Researcher: This site mixes exposed nonpolar side chains with acidic and basic ones, so a binder must cover greasy surface without stranding charges. The target is an RNA polymerase sigma-70 region 4 domain-containing protein from Caldilineaceae.

Target sequence: MEESTSKNRWAGVNRYLTALYGRPMESTDLLRGLGFGEASIAMLRMEHQEEFAERVVVGLHAQFLDSHNGDRLFYVITHFYGLDGEAPWLAEEIAAALKITPTRVRQIRTRAMRRHKSVQEVGRLEEILRDAADGCLDAP

Starting 80-residue minibinder: MSKEEEYEELARRLKKIKKVFKKFIAKKDSKWSAERYEMTKFSLNLLARILKRKKLSPSEARIIEAELKYFEKLLKEERR

Backbone model:
Amino acid sequence: MEESTSKNRWAGVNRYLTALYGRPMESTDLLRGLGFGEASIAMLRMEHQEEFAERVVVGLHAQFLDSHNGDRLFYVITHFYGLDGEAPWLAEEIAAALKITPTRVRQIRTRAMRRHKSVQEVGRLEEILRDAADGCLDAP
Amino acid sequence: MSKEEEYEELARRLKKIKKVFKKFIAKKDSKWSAERYEMTKFSLNLLARILKRKKLSPSEARIIEAELKYFEKLLKEERR
């Protein structure tokens, strides 16, 4: 409820992961699967939430850079899921900003998600999450 | 190259990219699409925040360097 509409990048990342996996999926679920202990996961959530999410979003952007139309794909994904730390936009709002139809926005979103479900891209996503967590937990 | 030297190099490259972005791309005459402009601005701001923390894994440094190389190329092509 309030968490699902939260205006922070952590929430945005989790919305993106849930959509990508087609089922409830949070960054903490993936980190646990990658072997991070509960103490480390708690530290990330409690002490490094925004820093972690920022690092993940930079990695996600890099994941889109290989695409010919990567700027548009990332724009749609960013606003659809609130990866900028703001509330998610309606497809209609994104469509207005890009001067295209809401149907086209949904098609772009679907294409982006289908591309990123590949074994290669899931592996890159897991590395992004691992690197972001390691960066946050390796404090001086 | 030491960890501190690596941070300084990445930060210098980012600062230069941000100057070029503001000087040449943000002007009304730019041929960049709105989404390219917004995503570039968004990404450069995030990179600046991350680099201020000076806490990077080797893999993160490689990702950040790849991002910087991408923007350096993109801005060079716009200036042509």

How do they meet?

Modeller: The binder's second helix lies across the target's Val57, Val58, Phe74 and Tyr75, with salt bridges at either end, while its following loop and third helix add further contacts. All structures and changes in binding here are computed, not measured.

Researcher: Take the binder's Met39 to Thr and Lys55 to Arg. Met39 rests on the target's Phe74 and Tyr75; Lys55 pairs with target Glu51, touches Ala139 and makes a backbone hydrogen bond to the target's own Arg55.

Modeller: Predicted binding is greatly improved, and this mutant becomes the incumbent, the design to beat. The new arginine keeps the salt bridge and backbone bond, while Thr39 only grazes the target. These contacts don't explain the gain.

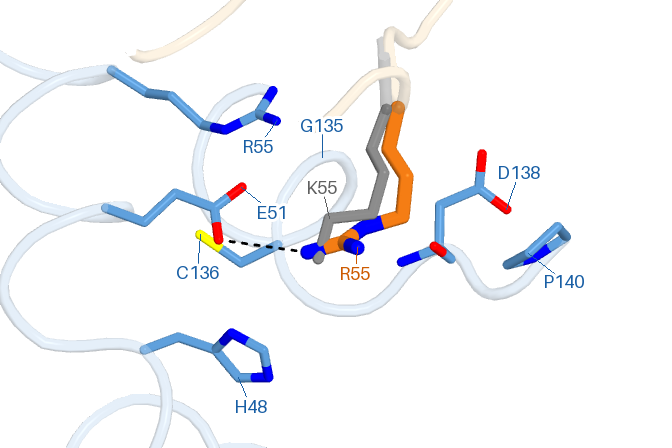
Lys55 to Arg near target Glu51 and Arg55, with the old side chain gray, the new one orange and target residues blue. Each close-up shows one of several predicted models, with close polar atoms joined by dashes; the description keeps to bonds found in a majority of the models.

Researcher: What about Ser59 to Tyr with Glu60 to Lys? Both touch target Asp131, Ser59 through a hydrogen bond, and Glu60 pairs with target Arg55.

Modeller: This is expected to be a much weaker binder, with no reliable placement on the target. Lys60 may turn attraction into repulsion, though the bulky tyrosine could also contribute.

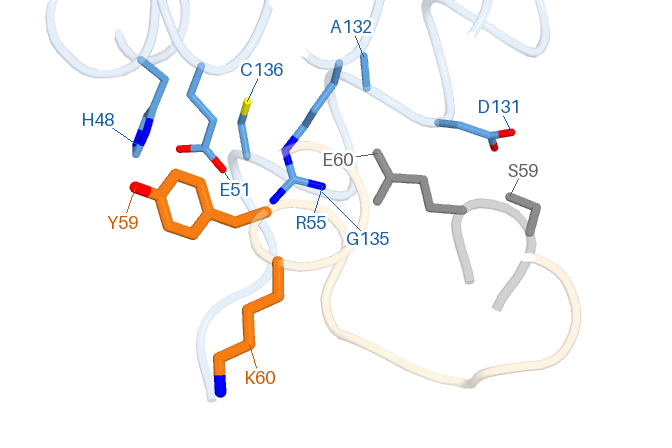
Glu60 to Lys and Ser59 to Tyr, overlaid on the earlier pose near target Arg55 and Asp131.

Researcher: And Ser43 to Thr? The serine just brushes target His61.

Modeller: The substitution is predicted to be advantageous and joins the incumbent. Thr43 packs against His61, probably because its extra methyl fills a small gap.

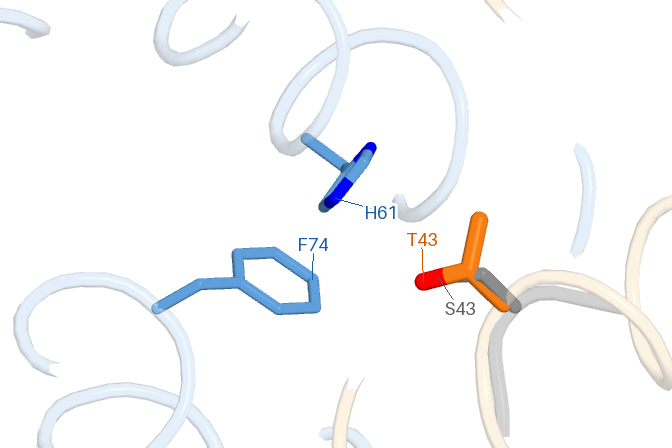
Ser43 to Thr beside target His61 and Phe74.

Researcher: Glu35 lies against target Asp71, Tyr75 and Leu98 and forms a salt bridge with Arg72. Suppose Glu35 goes to His.

Modeller: Predicted binding is sharply reduced. The binder shifts, His35 meets target Tyr75 and Thr78, and binder Arg36 and Glu38 lose contacts. The salt bridge probably helps anchor this end of the helix.

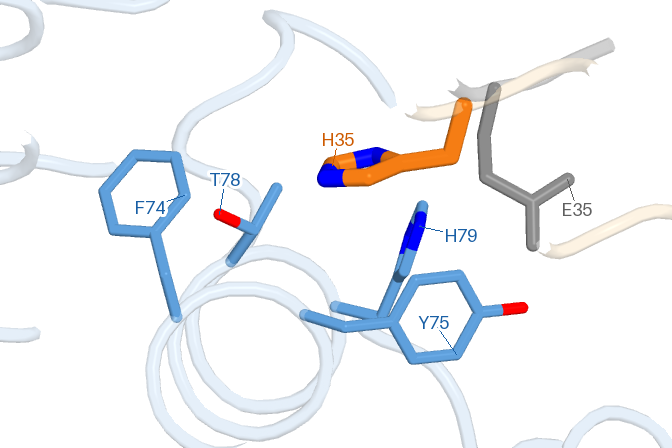
Glu35 to His near target Tyr75 and Thr78, with the old binder overlaid on the new pose.

Researcher: How does Tyr70 to Val fare? The tyrosine touches target Leu65 and hydrogen-bonds to Asp71.

Modeller: It is expected to be a weaker binder. Val70 still reaches Leu65, but lacks both the ring and the hydrogen bond, and either could matter.

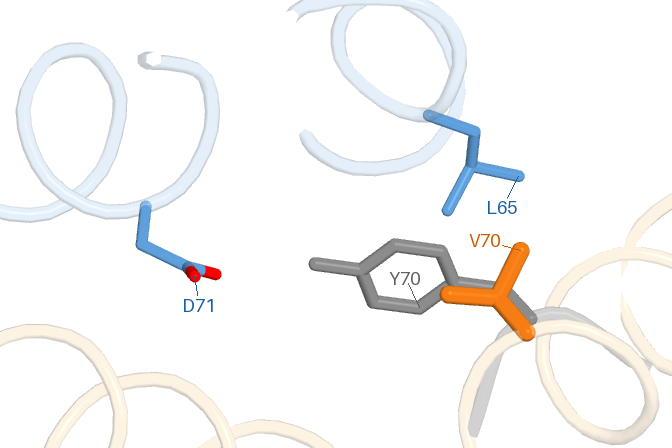
Tyr70 to Val beside target Leu65 and Asp71.

Researcher: Consider Leu46 to Tyr with Arg55 to Phe. Leu46 sits on target Glu54, Val57 and Val58. Binder Arg55 pairs with target Glu51 and bonds to Gly135's backbone and, through its own backbone, to target Arg55.

Modeller: The pair is predicted to be severely damaging. In a different pose, Tyr46 reaches target His61 and Phe74, and Phe55 meets Glu54 with no salt bridge. Tyrosine may be too large for the leucine's site, but the effects aren't separable.

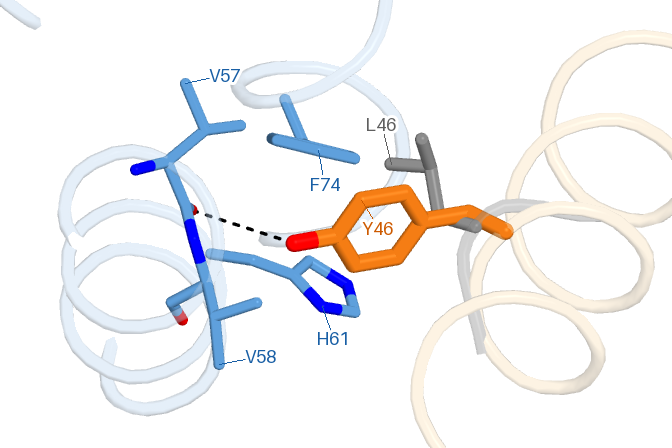
Leu46 to Tyr near target Val57, Val58, His61 and Phe74, with the old binder overlaid on the new pose.

Researcher: What of Leu47 to Phe, Glu60 to Lys and Ala66 to Thr? Leu47 touches target Val58, Glu60 pairs with target Arg55, and Ala66 skims target Leu65.

Modeller: Predicted binding is greatly reduced, and no convincing pose emerges. The recurrence of Lys60 points to charge reversal, without isolating it.

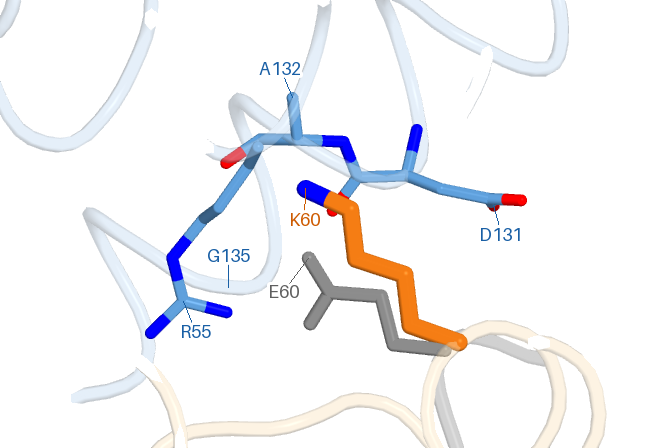
Glu60 to Lys, overlaid on the earlier pose near target Arg55 and Asp131.

Researcher: Does Tyr70 to His alter things at the tyrosine's contacts, target Leu65 and Asp71?

Modeller: Predicted binding is essentially unchanged, so the incumbent stays. His70 touches Leu65 without bonding to Asp71. Set beside valine, that suggests the flat ring matters more than the hydrogen bond.

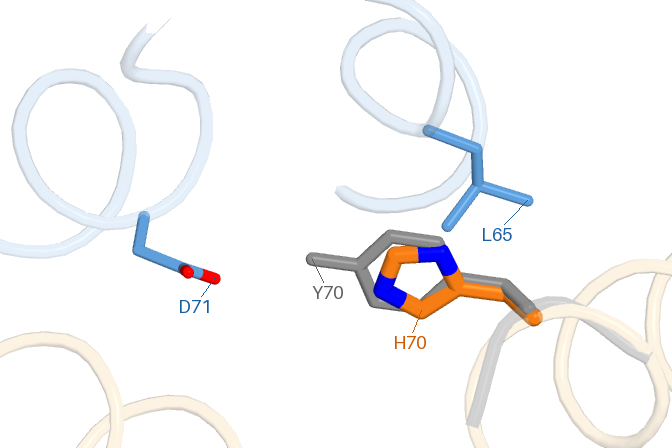
Tyr70 to His beside target Leu65 and Asp71.

Researcher: Now Glu35 to Leu with Tyr70 to Val, replacing the partners of target Arg72 and Leu65.

Modeller: This is expected to be a far weaker binder, and its position is uncertain. Val70 alone costs less, so losing the glutamate's charge probably adds to the harm.

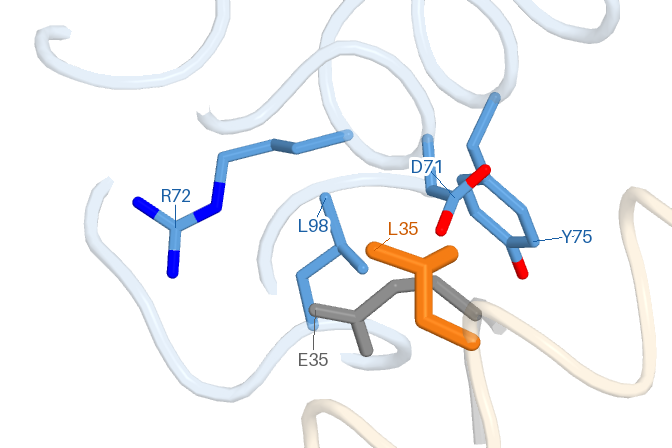
Glu35 to Leu near target Asp71, Arg72, Tyr75 and Leu98.

Researcher: And Thr43 to Ile with Arg55 to Val? Thr43 contacts target His61, and the arginine pairs with target Glu51.

Modeller: The combination is predicted to be tolerated, without displacing the incumbent. Ile43 touches target His61 and Phe74. Val55 keeps the backbone bond and meets target Asp138, so its lost salt bridge seems dispensable, unless Ile43 compensates.

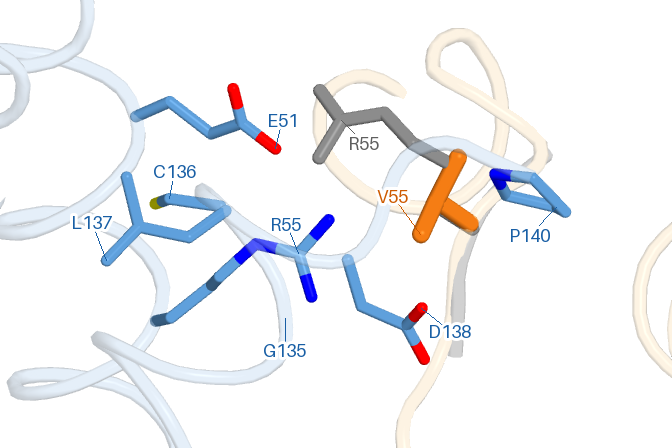
Arg55 to Val near target Glu51, Arg55 and Asp138.

Researcher: Take Phe42 to Tyr, Leu46 to Val and Arg53 to Val. Phe42 covers target Val57, Phe74 and Asp84, Leu46 covers Val57 and Val58, and Arg53 pairs with Glu51 and Glu54.

Modeller: Predicted binding is heavily reduced. The pose shifts: Tyr42 moves toward target Tyr75 and His79, Val46 touches only Phe74, and Val53 has no lasting contact. Altered central packing and lost salt bridges could both contribute.

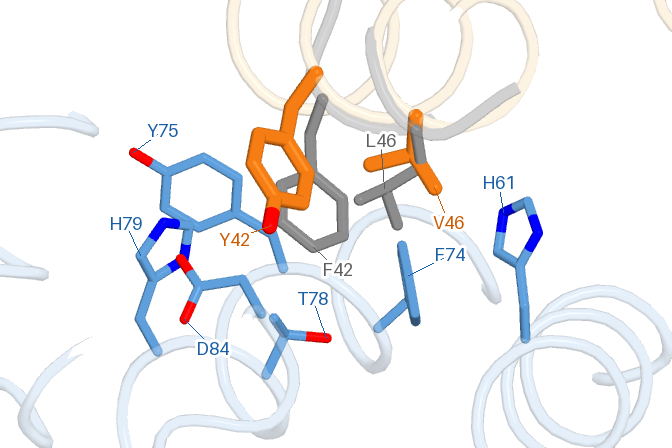
Phe42 to Tyr and Leu46 to Val near target Phe74, Tyr75 and His79, with the old binder overlaid on the new pose.

Researcher: Glu67 touches target His61, Ala62 and Leu65, hydrogen-bonding to His61 and Ala62's backbone. What does Glu67 to Val do?

Modeller: Predicted binding is about the same, and Glu67 stays. Val67 touches only Ala62, while binder Thr43 gains a hydrogen bond to His61, perhaps making up for the glutamate's.

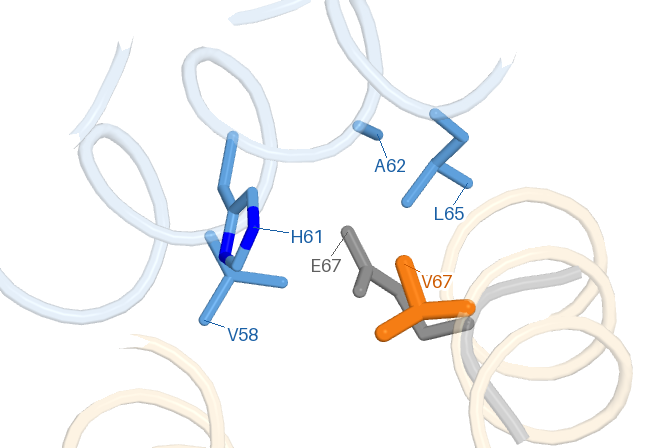
Glu67 to Val near target His61, Ala62 and Leu65.

Researcher: How about Arg55 to His with Ser59 to Asp? The old residues bond to target Glu51 and Asp131, respectively.

Modeller: Together they are predicted to be neutral, and neither is kept. His55 retains the backbone bond and touches target Ala139. Asp59 sits by the like-charged Asp131, a repulsion that water may screen.

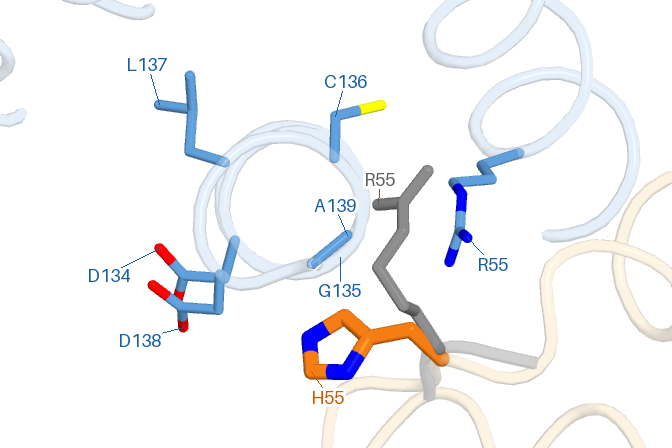
Arg55 to His near target Arg55, Gly135 and Ala139.

Researcher: Consider Thr39 to Ile with Phe42 to Arg. In the incumbent, Thr39 touches target Phe74 and bonds to Asp71's backbone, while Phe42 covers Val57, Phe74 and Asp84.

Modeller: The mutant is expected to be a weaker binder. Ile39 packs against target Phe74 and Tyr75. Arg42 pairs with Asp84 but leaves Val57 and Phe74, so the salt bridge may not repay the lost nonpolar contact.

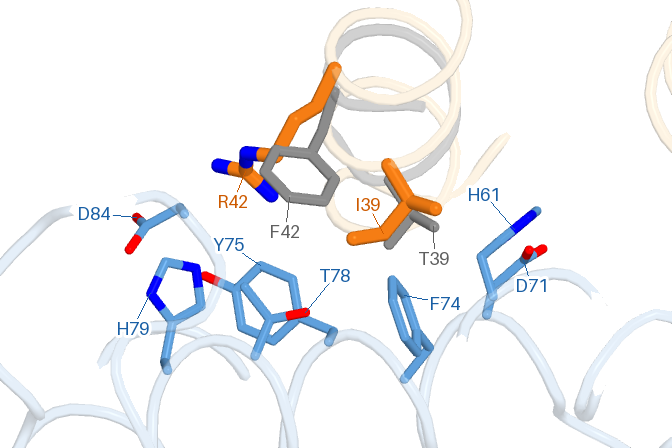
Phe42 to Arg and Thr39 to Ile near target Phe74, Tyr75 and Asp84.

Researcher: What follows from Ser59 to Arg, replacing the serine that bonds to target Asp131?

Modeller: Predicted binding is effectively unchanged, so the serine remains. Arg59 touches Asp131 and pairs with target Glu127. Acceptance of either charge suggests a forgiving position at the rim.

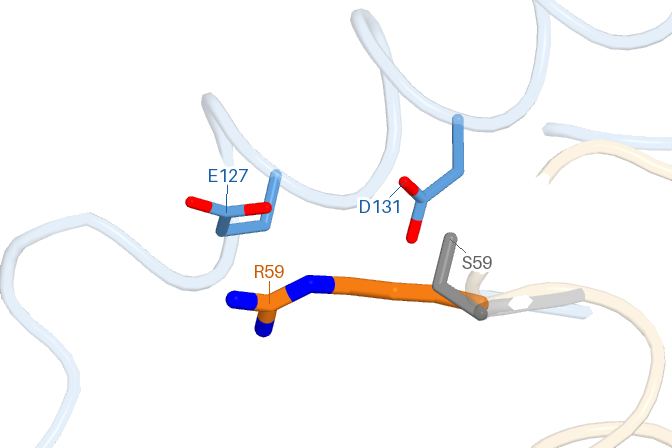
Ser59 to Arg beside target Glu127 and Asp131.

Researcher: And Arg49 to Ala? The arginine lies against target Glu54 in a salt bridge.

Modeller: That is predicted to be highly damaging. Ala49 hardly reaches Glu54. Unlike the new bridge at the rim, this one adjoins the nonpolar patch, where partial burial may make it more valuable.

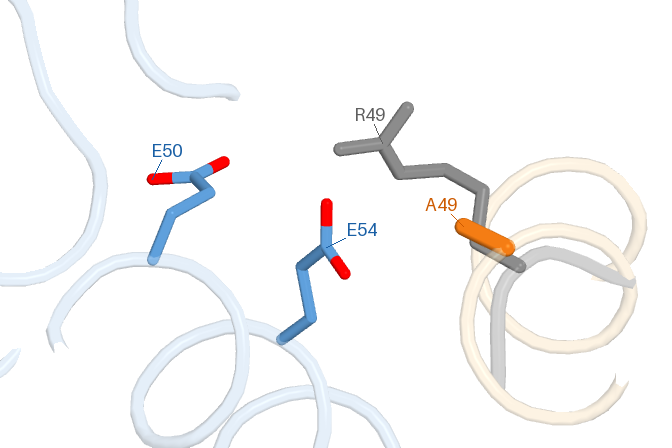
Arg49 to Ala beside target Glu50 and Glu54.

Researcher: Suppose Arg55 goes to Lys, Glu60 to Leu and Glu67 to Met. Their present partners include target Glu51, Arg55 and His61, respectively.

Modeller: Predicted binding is reduced. Lys55 and Leu60 make no salt bridges, while Met67 covers target His61, Ala62 and Leu65. Since position 55 seems permissive, losing Glu60's charge is a plausible, unproven cause.

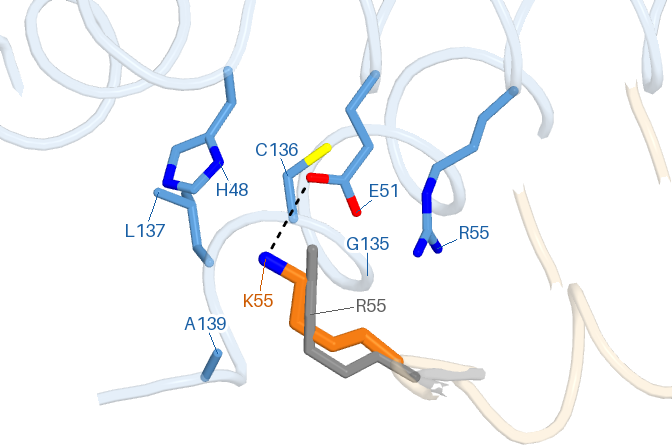
Arg55 to Lys near target Glu51, Arg55 and Ala139.

Researcher: What about Thr39 to Ala, Ile50 to Glu and Glu67 to Ser? Thr39 touches target Phe74, Ile50 rests on target Arg55 and Val58, and Glu67 bonds to target His61.

Modeller: This is expected to be a much weaker binder, with no dependable pose. Placing a charge against Val58 may be costly, as may shrinking the other side chains.

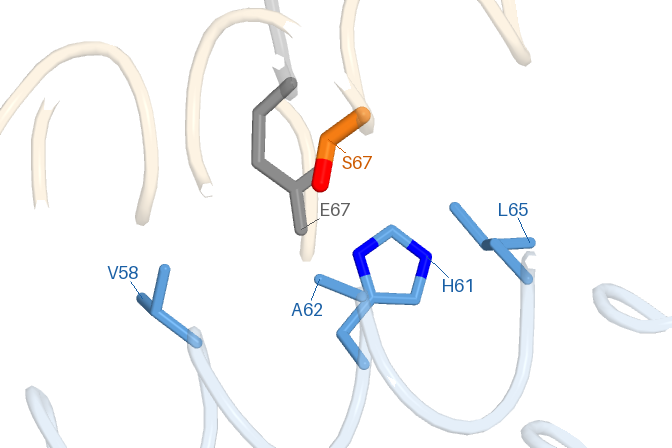
Glu67 to Ser near target His61, Ala62 and Leu65.

Researcher: And Tyr7 to Leu, Leu47 to Ile and Glu67 to Leu? Tyr7 has no persistent target contact, Leu47 touches target Val58, and Glu67 spans target His61, Ala62 and Leu65.

Modeller: Predicted binding is improved, and the incumbent takes all three. Leu7 stays clear of the target, Ile47 keeps Val58, and Leu67 covers the glutamate's patch while binder Thr43 bonds to His61. Leucine may suit that largely nonpolar surface, though no substitution can take sole credit.

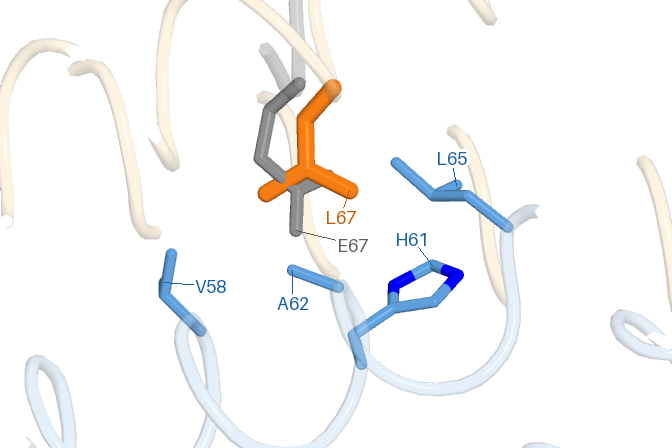
Glu67 to Leu near target His61, Ala62 and Leu65.

Researcher: Which design comes out best overall?

Modeller: That last mutant, carrying Leu7, Thr39, Thr43, Ile47, Arg55 and Leu67. It is expected to be a far stronger binder than the start, and its interface is confidently modelled.

Final sequence: MSKEEELEELARRLKKIKKVFKKFIAKKDSKWSAERYETTKFTLNLIARILKRKRLSPSEARIIEALLKYFEKLLKEERR

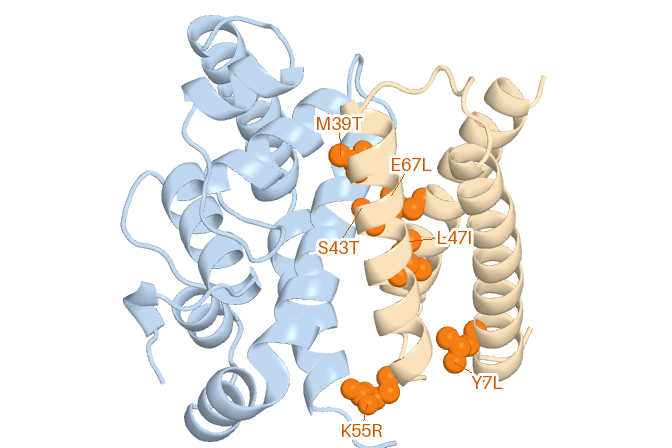
The final complex, with the target pale blue, the binder pale orange and side chains that differ from the start as orange spheres.

Researcher: So what does this target want from a binder?

Modeller: The predictions favor a nonpolar center held between complementary charges. Binder Phe42, Leu46, Ile47 and Ile50 cover the target's Val57, Val58 and Phe74, though the evidence for each comes from combined substitutions. Threonine is preferred to serine at binder position 43, against target His61, and a ring to valine at 70, against Leu65. Leu67 fits that same patch.

The clearest charge preferences are binder Glu35 opposite target Arg72 and binder Arg49 opposite target Glu54. Binder Glu60, facing target Arg55, probably belongs with them, while binder positions 55 and 59 accept varied side chains. The predictions argue against removing those anchoring charges and, more tentatively, against putting charge or extra bulk into the nonpolar center.